A minibinder against an ArsR family regulator

The binder covered a largely helical surface of its target, an ArsR family transcriptional regulator from Lewinellaceae. Leucines, isoleucines and a phenylalanine gave this surface a hydrophobic character, with charged and polar side chains among them. The 63-residue binder initially met it mainly through its first and third helices. All structures and outcomes described here were computed, and none was measured.

Target sequence: MLPNDQNHPPDPDDRRLNIDSEQLRRAVSLLRALNHDLRRDIIELLKSEGKITVTDIFVSLRIEQSVASQHLAILRKAEIVISERDGKYIFYSLDREKLEKIVDFIANLQN

Starting binder sequence: SWEEQIQELITFAAIFGDEEIYDAIERMIEDRVESEDDEEIRELLEELLDAFRDFRRRWARNQ

Here is the predicted structure of the unmutated complex.
Amino acid sequence: MLPNDQNHPPDPDDRRLNIDSEQLRRAVSLLRALNHDLRRDIIELLKSEGKITVTDIFVSLRIEQSVASQHLAILRKAEIVISERDGKYIFYSLDREKLEKIVDFIANLQN
Amino acid sequence: SWEEQIQELITFAAIFGDEEIYDAIERMIEDRVESEDDEEIRELLEELLDAFRDFRRRWARNQ
């Protein structure tokens, strides 16, 4: 079933609404990226361990390497985790720069 | 923008959230649903609210 069957040509006000719709859809997609047991487990693991390899992740969670890589890609696209190469190992961690910006935003809301 | 700010707040909630943070974010979304006159945007905001409540339910296990 395709909701697009009722297309409308855009006008200037629709273009602004489409921009707002895009940002809202990104927020929904972010929540859907977070709403998975393995992705939650990955986030909790990175919170407790900091920076670890993809091997550490899939061994700890008892899943296949390809499954861990798929979920990490989803989290990386959502900008929740970053990867860093150090020699021949690739490490994953939570995006500290993004977190610091968000903490500043939260502090301003409390004032 | 509000839409960008809510994305950043959701990311924060996933990593450091507690019930107080979850309540604040849910209320922000509810207020935006109530204040939105455009039907298409309101439907998306309601979808966002539903998705946030689902996320909150899953994360609440791990207090």
């Amino acid at each position: 079933m395709l909701p697009n069957d009722q297309n409308h040509p855009p006008d200037p006000d629709d273009r602004r609404l489409n921009i707002d719709s895009e940002q809202l859809r990104r927020a929904v997609s972010l929540l859907r990226a977070l709403n998975h047991d393995l992705r939650r487990d990955i986030i909790e693991l990175l919170k407790s361990e900091g920076k670890i390899t993809v091997t550490d992740i899939f061994v700890s969670l008892r899943i296949e390497q390809s499954v861990a890589s798929q979920h990490l890609a989803i989290l990386r696209k959502a900008e929740i985790v970053i990867s860093e190469r150090d020699g021949k190992y690739i490490f994953y961690s939570l995006d500290r720069e993004k977190l610091e910006k968000i903490v500043d935003f939260i502090a301003n809301l409390q004032n | 923008s509000w839409e960008e700010q809510i994305q950043e707040l959701i990311t924060f909630a996933a990593i450091f959230g507690d019930e107080e943070i979850y309540d604040a974010i849910e209320r922000m979304i509810e207020d935006r649903v109530e204040s939105e006159d455009d039907e298409e945007i309101r439907e998306l905001l309601e979808e966002l609210l539903d998705a946030f409540r689902d996320f909150r339910r899953r994360w609440a296990r791990n207090q």

Every mutation was in the binder, and each design was made from and compared with the running best, beginning with the starting sequence.

1. Applied to the starting binder, I15V+I41N was predicted to favor binding. V15, in helix 1, was smaller than isoleucine but kept the backbone hydrogen bond to the target's K47 and the packing against K47, L94 and L99. In helix 3, I41 had touched the target's L17, whereas the polar N41 lay against I19. These small shifts did not explain the gain, and neither mutation was tested alone. Both were carried forward.

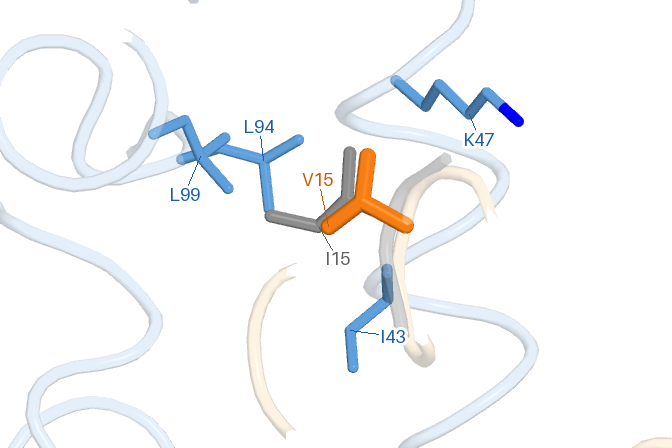
I15V beside target I43, K47, L94 and L99; in close-ups the old side chain is gray, the new one orange and the target's residues blue. Only one of the repeated predictions is pictured each time, with dashes for its possible hydrogen bonds; a bond that most other predictions lack is treated as absent in the text.

2. With Q5M+E8L, predicted binding suffered. In helix 1, M5 rested on the target's F105 as glutamine had, and L8 kept the contact with I102 while adding K98. Extra hydrophobic surface therefore brought no net benefit, perhaps because the pair removed a negative charge near that lysine. Both mutations were dropped.

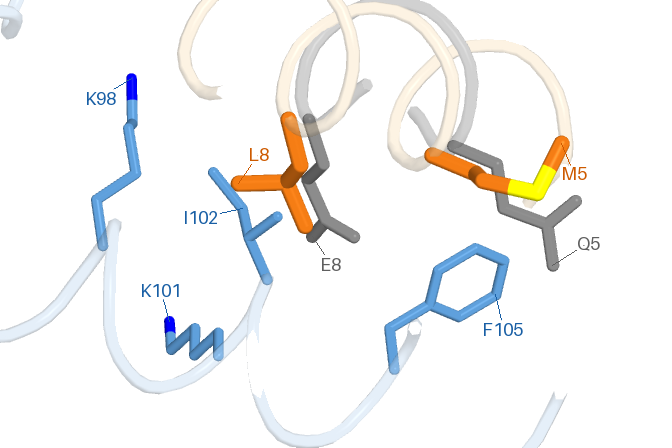
E8L and Q5M with target K98, K101, I102 and F105.

3. Q5K+I10M in the binder greatly weakened modelled binding to the target. Q5 had lain against the target's F105 and I10 against L30 and L31, but the variant could not be placed reliably. A charge beside the aromatic ring or a more flexible chain against the leucines might have been responsible. Neither was kept.

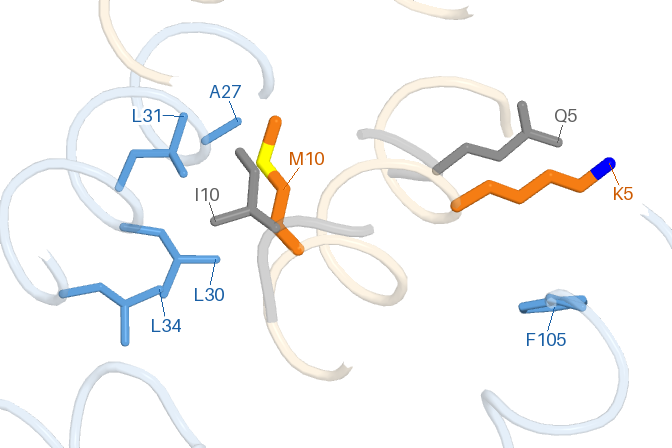
I10M and Q5K with target A27, L30, L31, L34 and F105.

4. Given L44I+L48N, the variant was expected to fall far short of the running best. In helix 3, L44 had covered the target's S21, L24 and R25, and L48 had covered A27 and V28. No trustworthy complex emerged. Asparagine plausibly suited that nonpolar patch poorly, and isoleucine's branch near the backbone may also have fitted badly. Both leucines stayed.

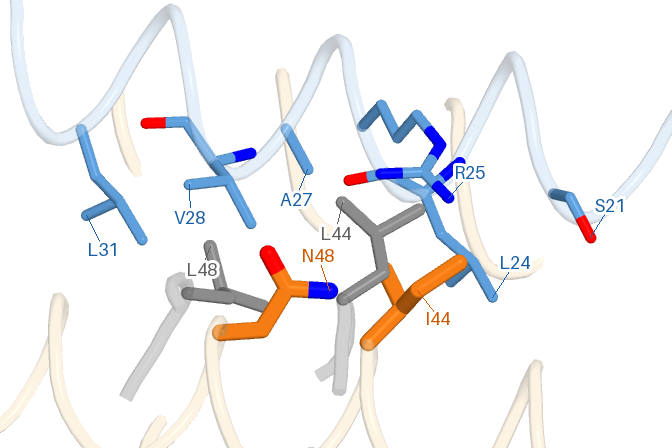
L48N and L44I with target S21, L24, R25, A27, V28 and L31.

5. Following E3D+R58L, the complex showed essentially unchanged predicted binding. Late in helix 3, R58 had formed a hydrogen bond with the target's N35 and a salt bridge with D37. Leucine lost both, but still touched N35 and H36 and made a backbone hydrogen bond to R40. Early in helix 1, D3 gave up the target's L24 and gained a hydrogen bond to the backbone of D20, despite their like charges. Gains and losses may have cancelled, and the running best stood.

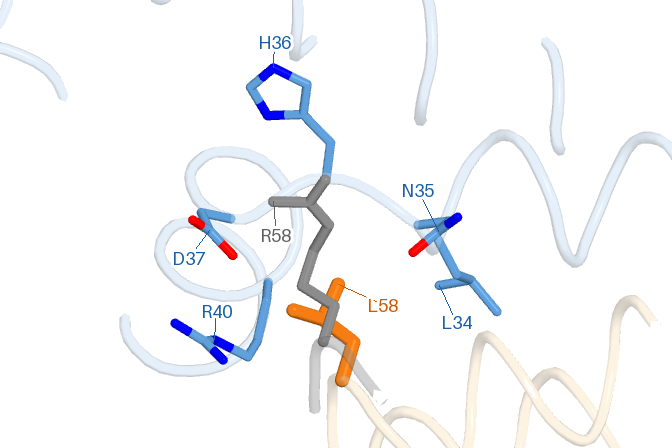
R58L with target L34, N35, H36, D37 and R40.

6. Per the model, W59Q probably impaired recognition of the target. Near the end of helix 3, tryptophan had lain against the target's L34 and R40, with a backbone hydrogen bond to R40. Glutamine offered only a hydrogen bond to R40, which apparently could not replace the broad ring's packing. W59 was retained.

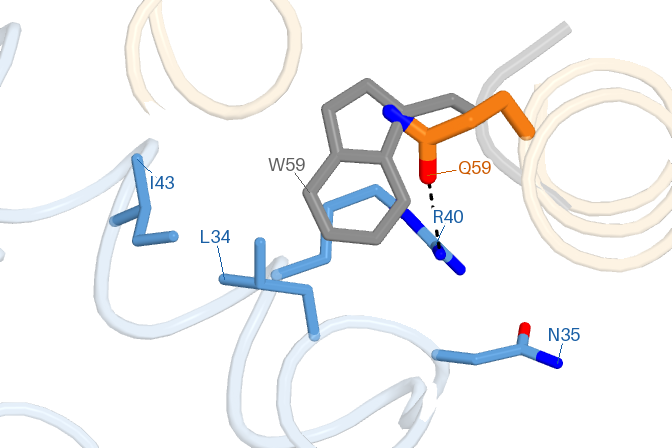
W59Q with target L34, N35, R40 and I43.

7. Applied to the running best, F16Y favored binding in the prediction. Phenylalanine at this helix 1 position had touched only the target's K47. Tyrosine reached both K47 and L99, and the binder's L9 regained an earlier contact with the target's I106. The added hydroxyl probably suited a spot where hydrophobic surface met charged side chains. Y16 joined the running best.

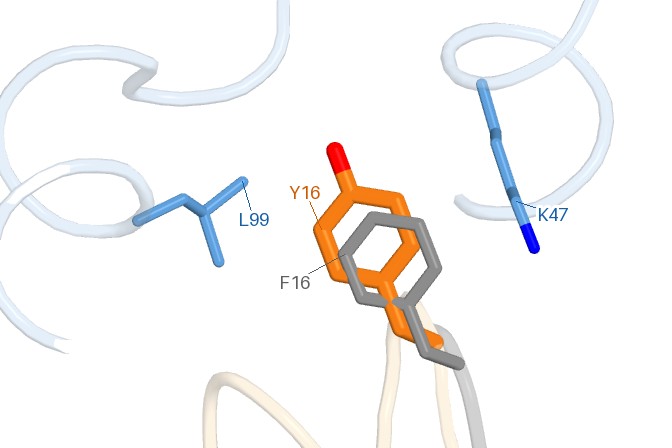
F16Y with target K47 and L99.

8. In the case of I10A+R58K, computed binding suffered badly. Alanine kept the target's L31 but no longer reached L30. Lysine preserved arginine's charge, yet merely grazed the target's N35, losing the hydrogen bond there and the salt bridge to D37. Both sites had lost contacts, so the blame could not be divided. The pair was discarded.

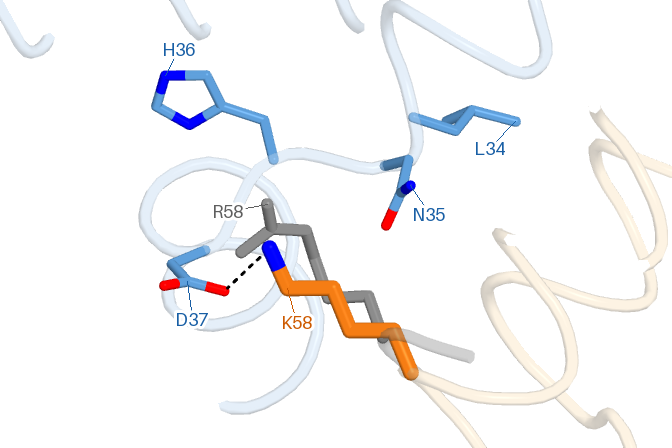
R58K with target L34, N35, H36 and D37.

9. R32L+R58I in the binder sharply weakened predicted binding to the target. The binder's R32, in helix 2, had only brushed the target's I19, and leucine found no lasting partner. I58 lost arginine's bonds to N35 and D37, while the binder's E3 lost its hold on D20, Q23 and L24. Isoleucine made the same contacts that leucine had in design 5, so the contacts at position 58 did not explain the much poorer result. Both arginines stayed.

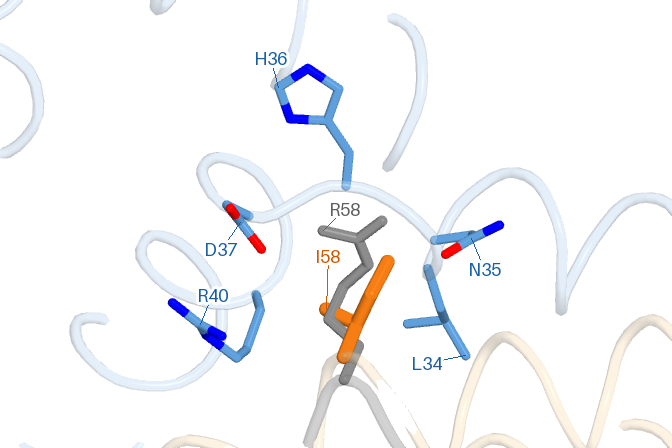
R58I with target L34, N35, H36, D37 and R40.

10. Given Q7R+R32W, the variant was expected to bind far less well than the running best. In helix 1, Q7 had hydrogen-bonded to both the side chain and backbone of the target's Q23 and leaned on R26 and A27. The variant's position on the target was uncertain. Arginine may have disrupted those bonds and been repelled by R26, although the bulky tryptophan at binder position 32 could also have contributed. Neither was adopted.

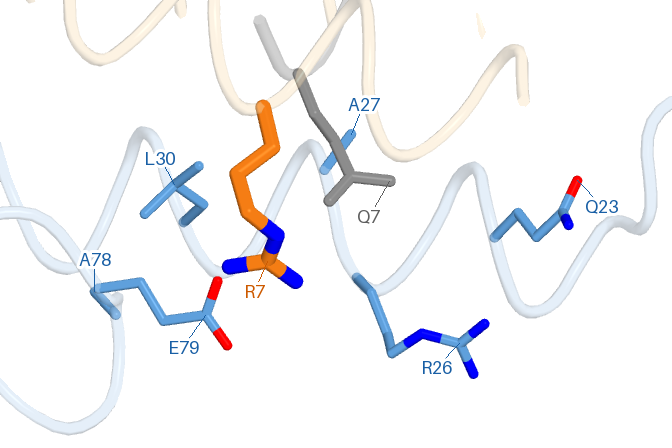
Q7R with target Q23, R26, A27, L30, A78 and E79.

11. Following T11Q+F55K, the complex showed greatly improved predicted binding. T11, in helix 1, had scarcely reached the target's L30, K98 and L99. The longer glutamine packed against L30 and I80 and hydrogen-bonded to K98 and the backbone of A78. In helix 3, K55 kept phenylalanine's contacts with the target's L31 and L34, presumably through its hydrocarbon stem, and added N35. The binder's V15 also gained I43 and I80. Glutamine's new bonds offered an attractive explanation, but the mutations were not separated. Both were carried forward.

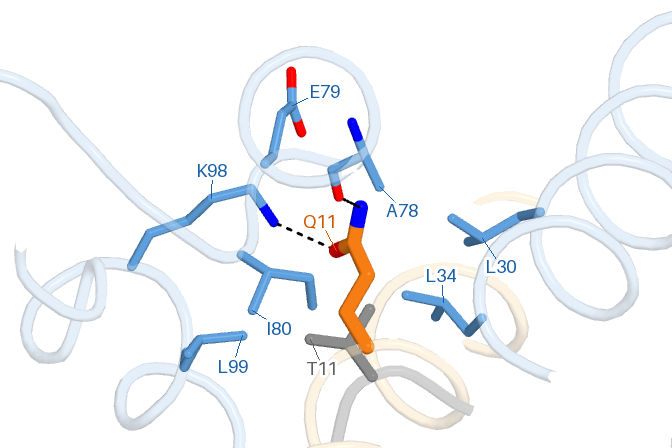
T11Q with target L30, L34, A78, E79, I80, K98 and L99.

12. Per the model, R58F probably impaired recognition severely. The ring touched the target's N35, H36, D37 and R40, but could form neither arginine's hydrogen bond nor its salt bridge. The binder's Q7 and V15 also lost packing. Since design 5 had tolerated losing the same bonds, the rigid ring may have added a problem of fit, or E3D may have compensated there. R58 remained.

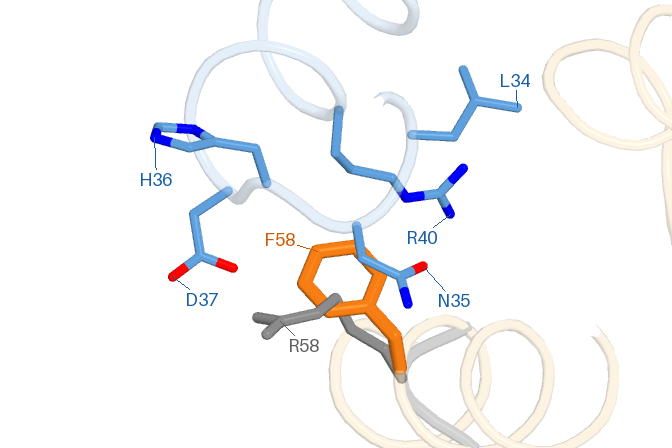
R58F with target L34, N35, H36, D37 and R40.

13. Applied to the running best, I10L was predicted to disfavor binding strongly. Leucine has the same size as isoleucine but branches farther from the backbone, and it kept the target's L31 while losing L30. The binder's nearby Q7 lost L30 too, along with a hydrogen bond to Q23. This single mutation suggested that shape mattered here beyond hydrophobicity, consistent with the designs containing methionine and alanine. I10 was kept.

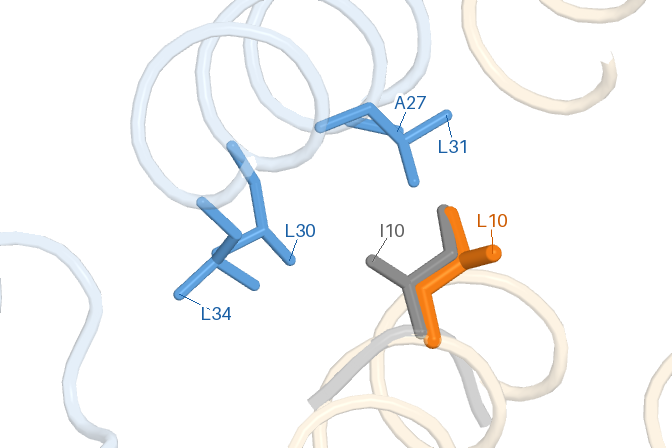
I10L with target A27, L30, L31 and L34.

14. With E3R+E47M, modelled binding suffered heavily. E3 had packed against the target's I19, D20, Q23 and L24 and hydrogen-bonded to the D20 backbone. E47, in helix 3, had touched V28 and formed a salt bridge with the target's R32. No dependable binding arrangement was found. Methionine could not make that bridge, and removing two acids while adding a base may have suited this arginine-rich helix poorly. Both glutamates stayed.

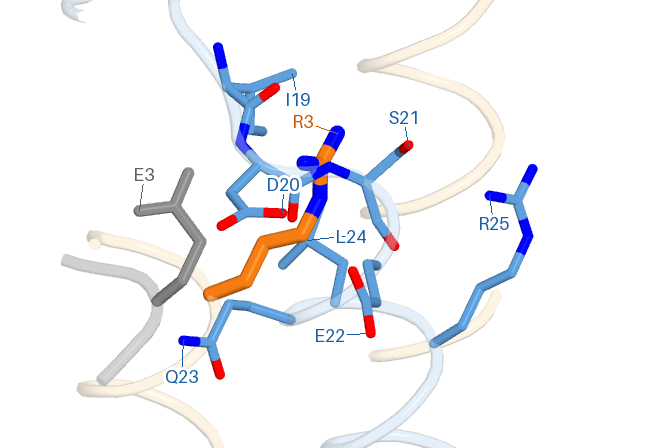
E3R, with the variant laid onto the earlier design's pose, beside target I19, D20, S21, E22, Q23, L24 and R25.

15. E8W+L44V in the binder markedly weakened computed binding to the target. E8 had rested on the target's I102, and L44 on S21, L24 and R25, but neither replacement held a consistent contact. Tryptophan may have been too bulky, or valine too short and, like isoleucine in design 4, branched too near the backbone. The pair was set aside.

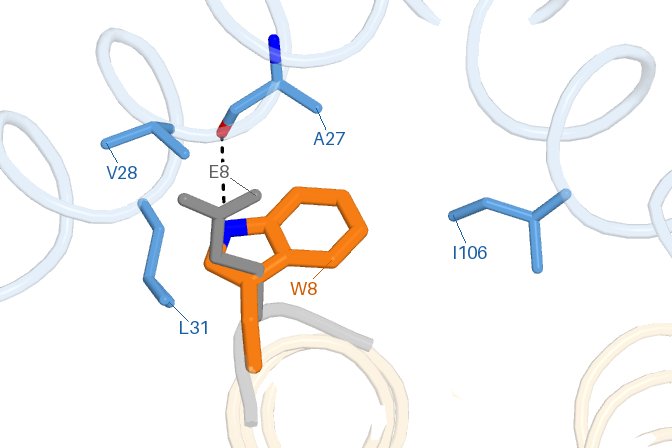
E8W, with the old binder laid onto the new pose, and target A27, V28, L31 and I106.

16. Given N41W+L48I, the variant was expected to trail the running best by a wide margin. N41 had touched the target's I19, and L48 had sat against A27 and V28. The variant had no reliable placement. Tryptophan might have crowded the loop around I19, or the helix surface might have needed leucine's particular shape. Neither mutation was taken up.

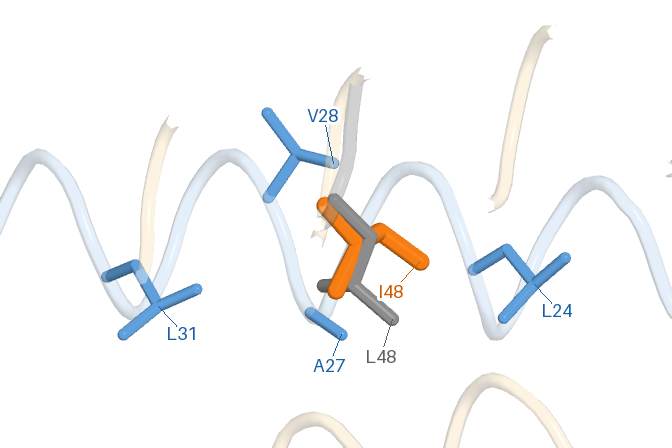
L48I, with the variant laid onto the earlier design's pose, beside target L24, A27, V28 and L31.

17. Following K55H, the complex showed impaired predicted binding. Histidine still lay against the target's L31 and L34 but missed N35, and the binder's Q7, V15 and R58 lost packing against L30, I80 and D37, respectively. Lysine's long, flexible chain seemed better able than a ring to span the leucines and the polar loop beyond. K55 was retained.

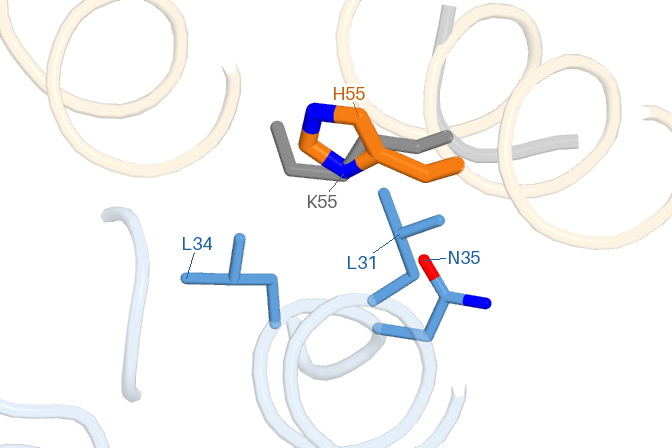
K55H with target L31, L34 and N35.

The best overall was design 11, which carried T11Q+I15V+F16Y+I41N+F55K. It had a confidently modelled interface and was predicted to bind far better than the starting binder.

Final binder sequence: SWEEQIQELIQFAAVYGDEEIYDAIERMIEDRVESEDDEENRELLEELLDAFRDKRRRWARNQ

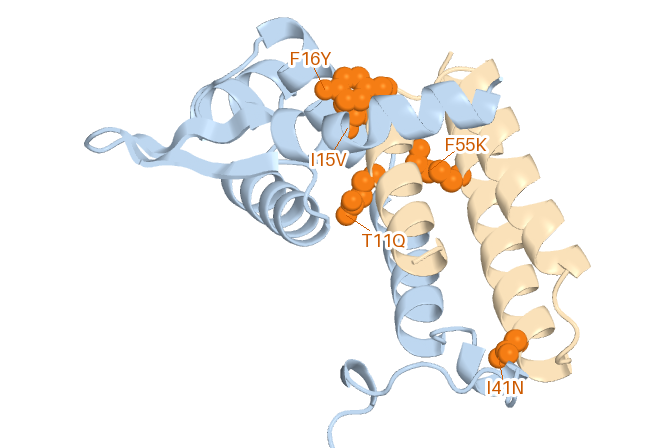
The whole final complex, with the target pale blue, the binder pale orange and side chains that differ from the start as orange spheres.

The predictions favored closely fitted hydrophobic side chains over the target's L24 to L34 stretch: isoleucine at binder position 10 against L30 and L31, and leucines at 44 and 48, although those two were changed only in pairs. The binder's L9 and F12, never varied, covered the patch around the target's I102 and I106, while V15 sat against L94 and L99.

Around that core, the predictions favored side chains that could both pack and make polar contacts. In the best design, the binder's Q7 bonded to the target's Q23, Q11 to A78 and K98, Y16 to R96 and E100, E47 to R32, and R58 to N35 and D37, while K55 stretched from L31 to N35. The clearest changes to avoid, each modelled alone, were leucine at 10, phenylalanine at 58, histidine at 55 and glutamine at 59, though W59 no longer contacted the target in the final model. Paired mutations also cautioned against added bulk or positive charge at positions 3, 5, 7 and 8.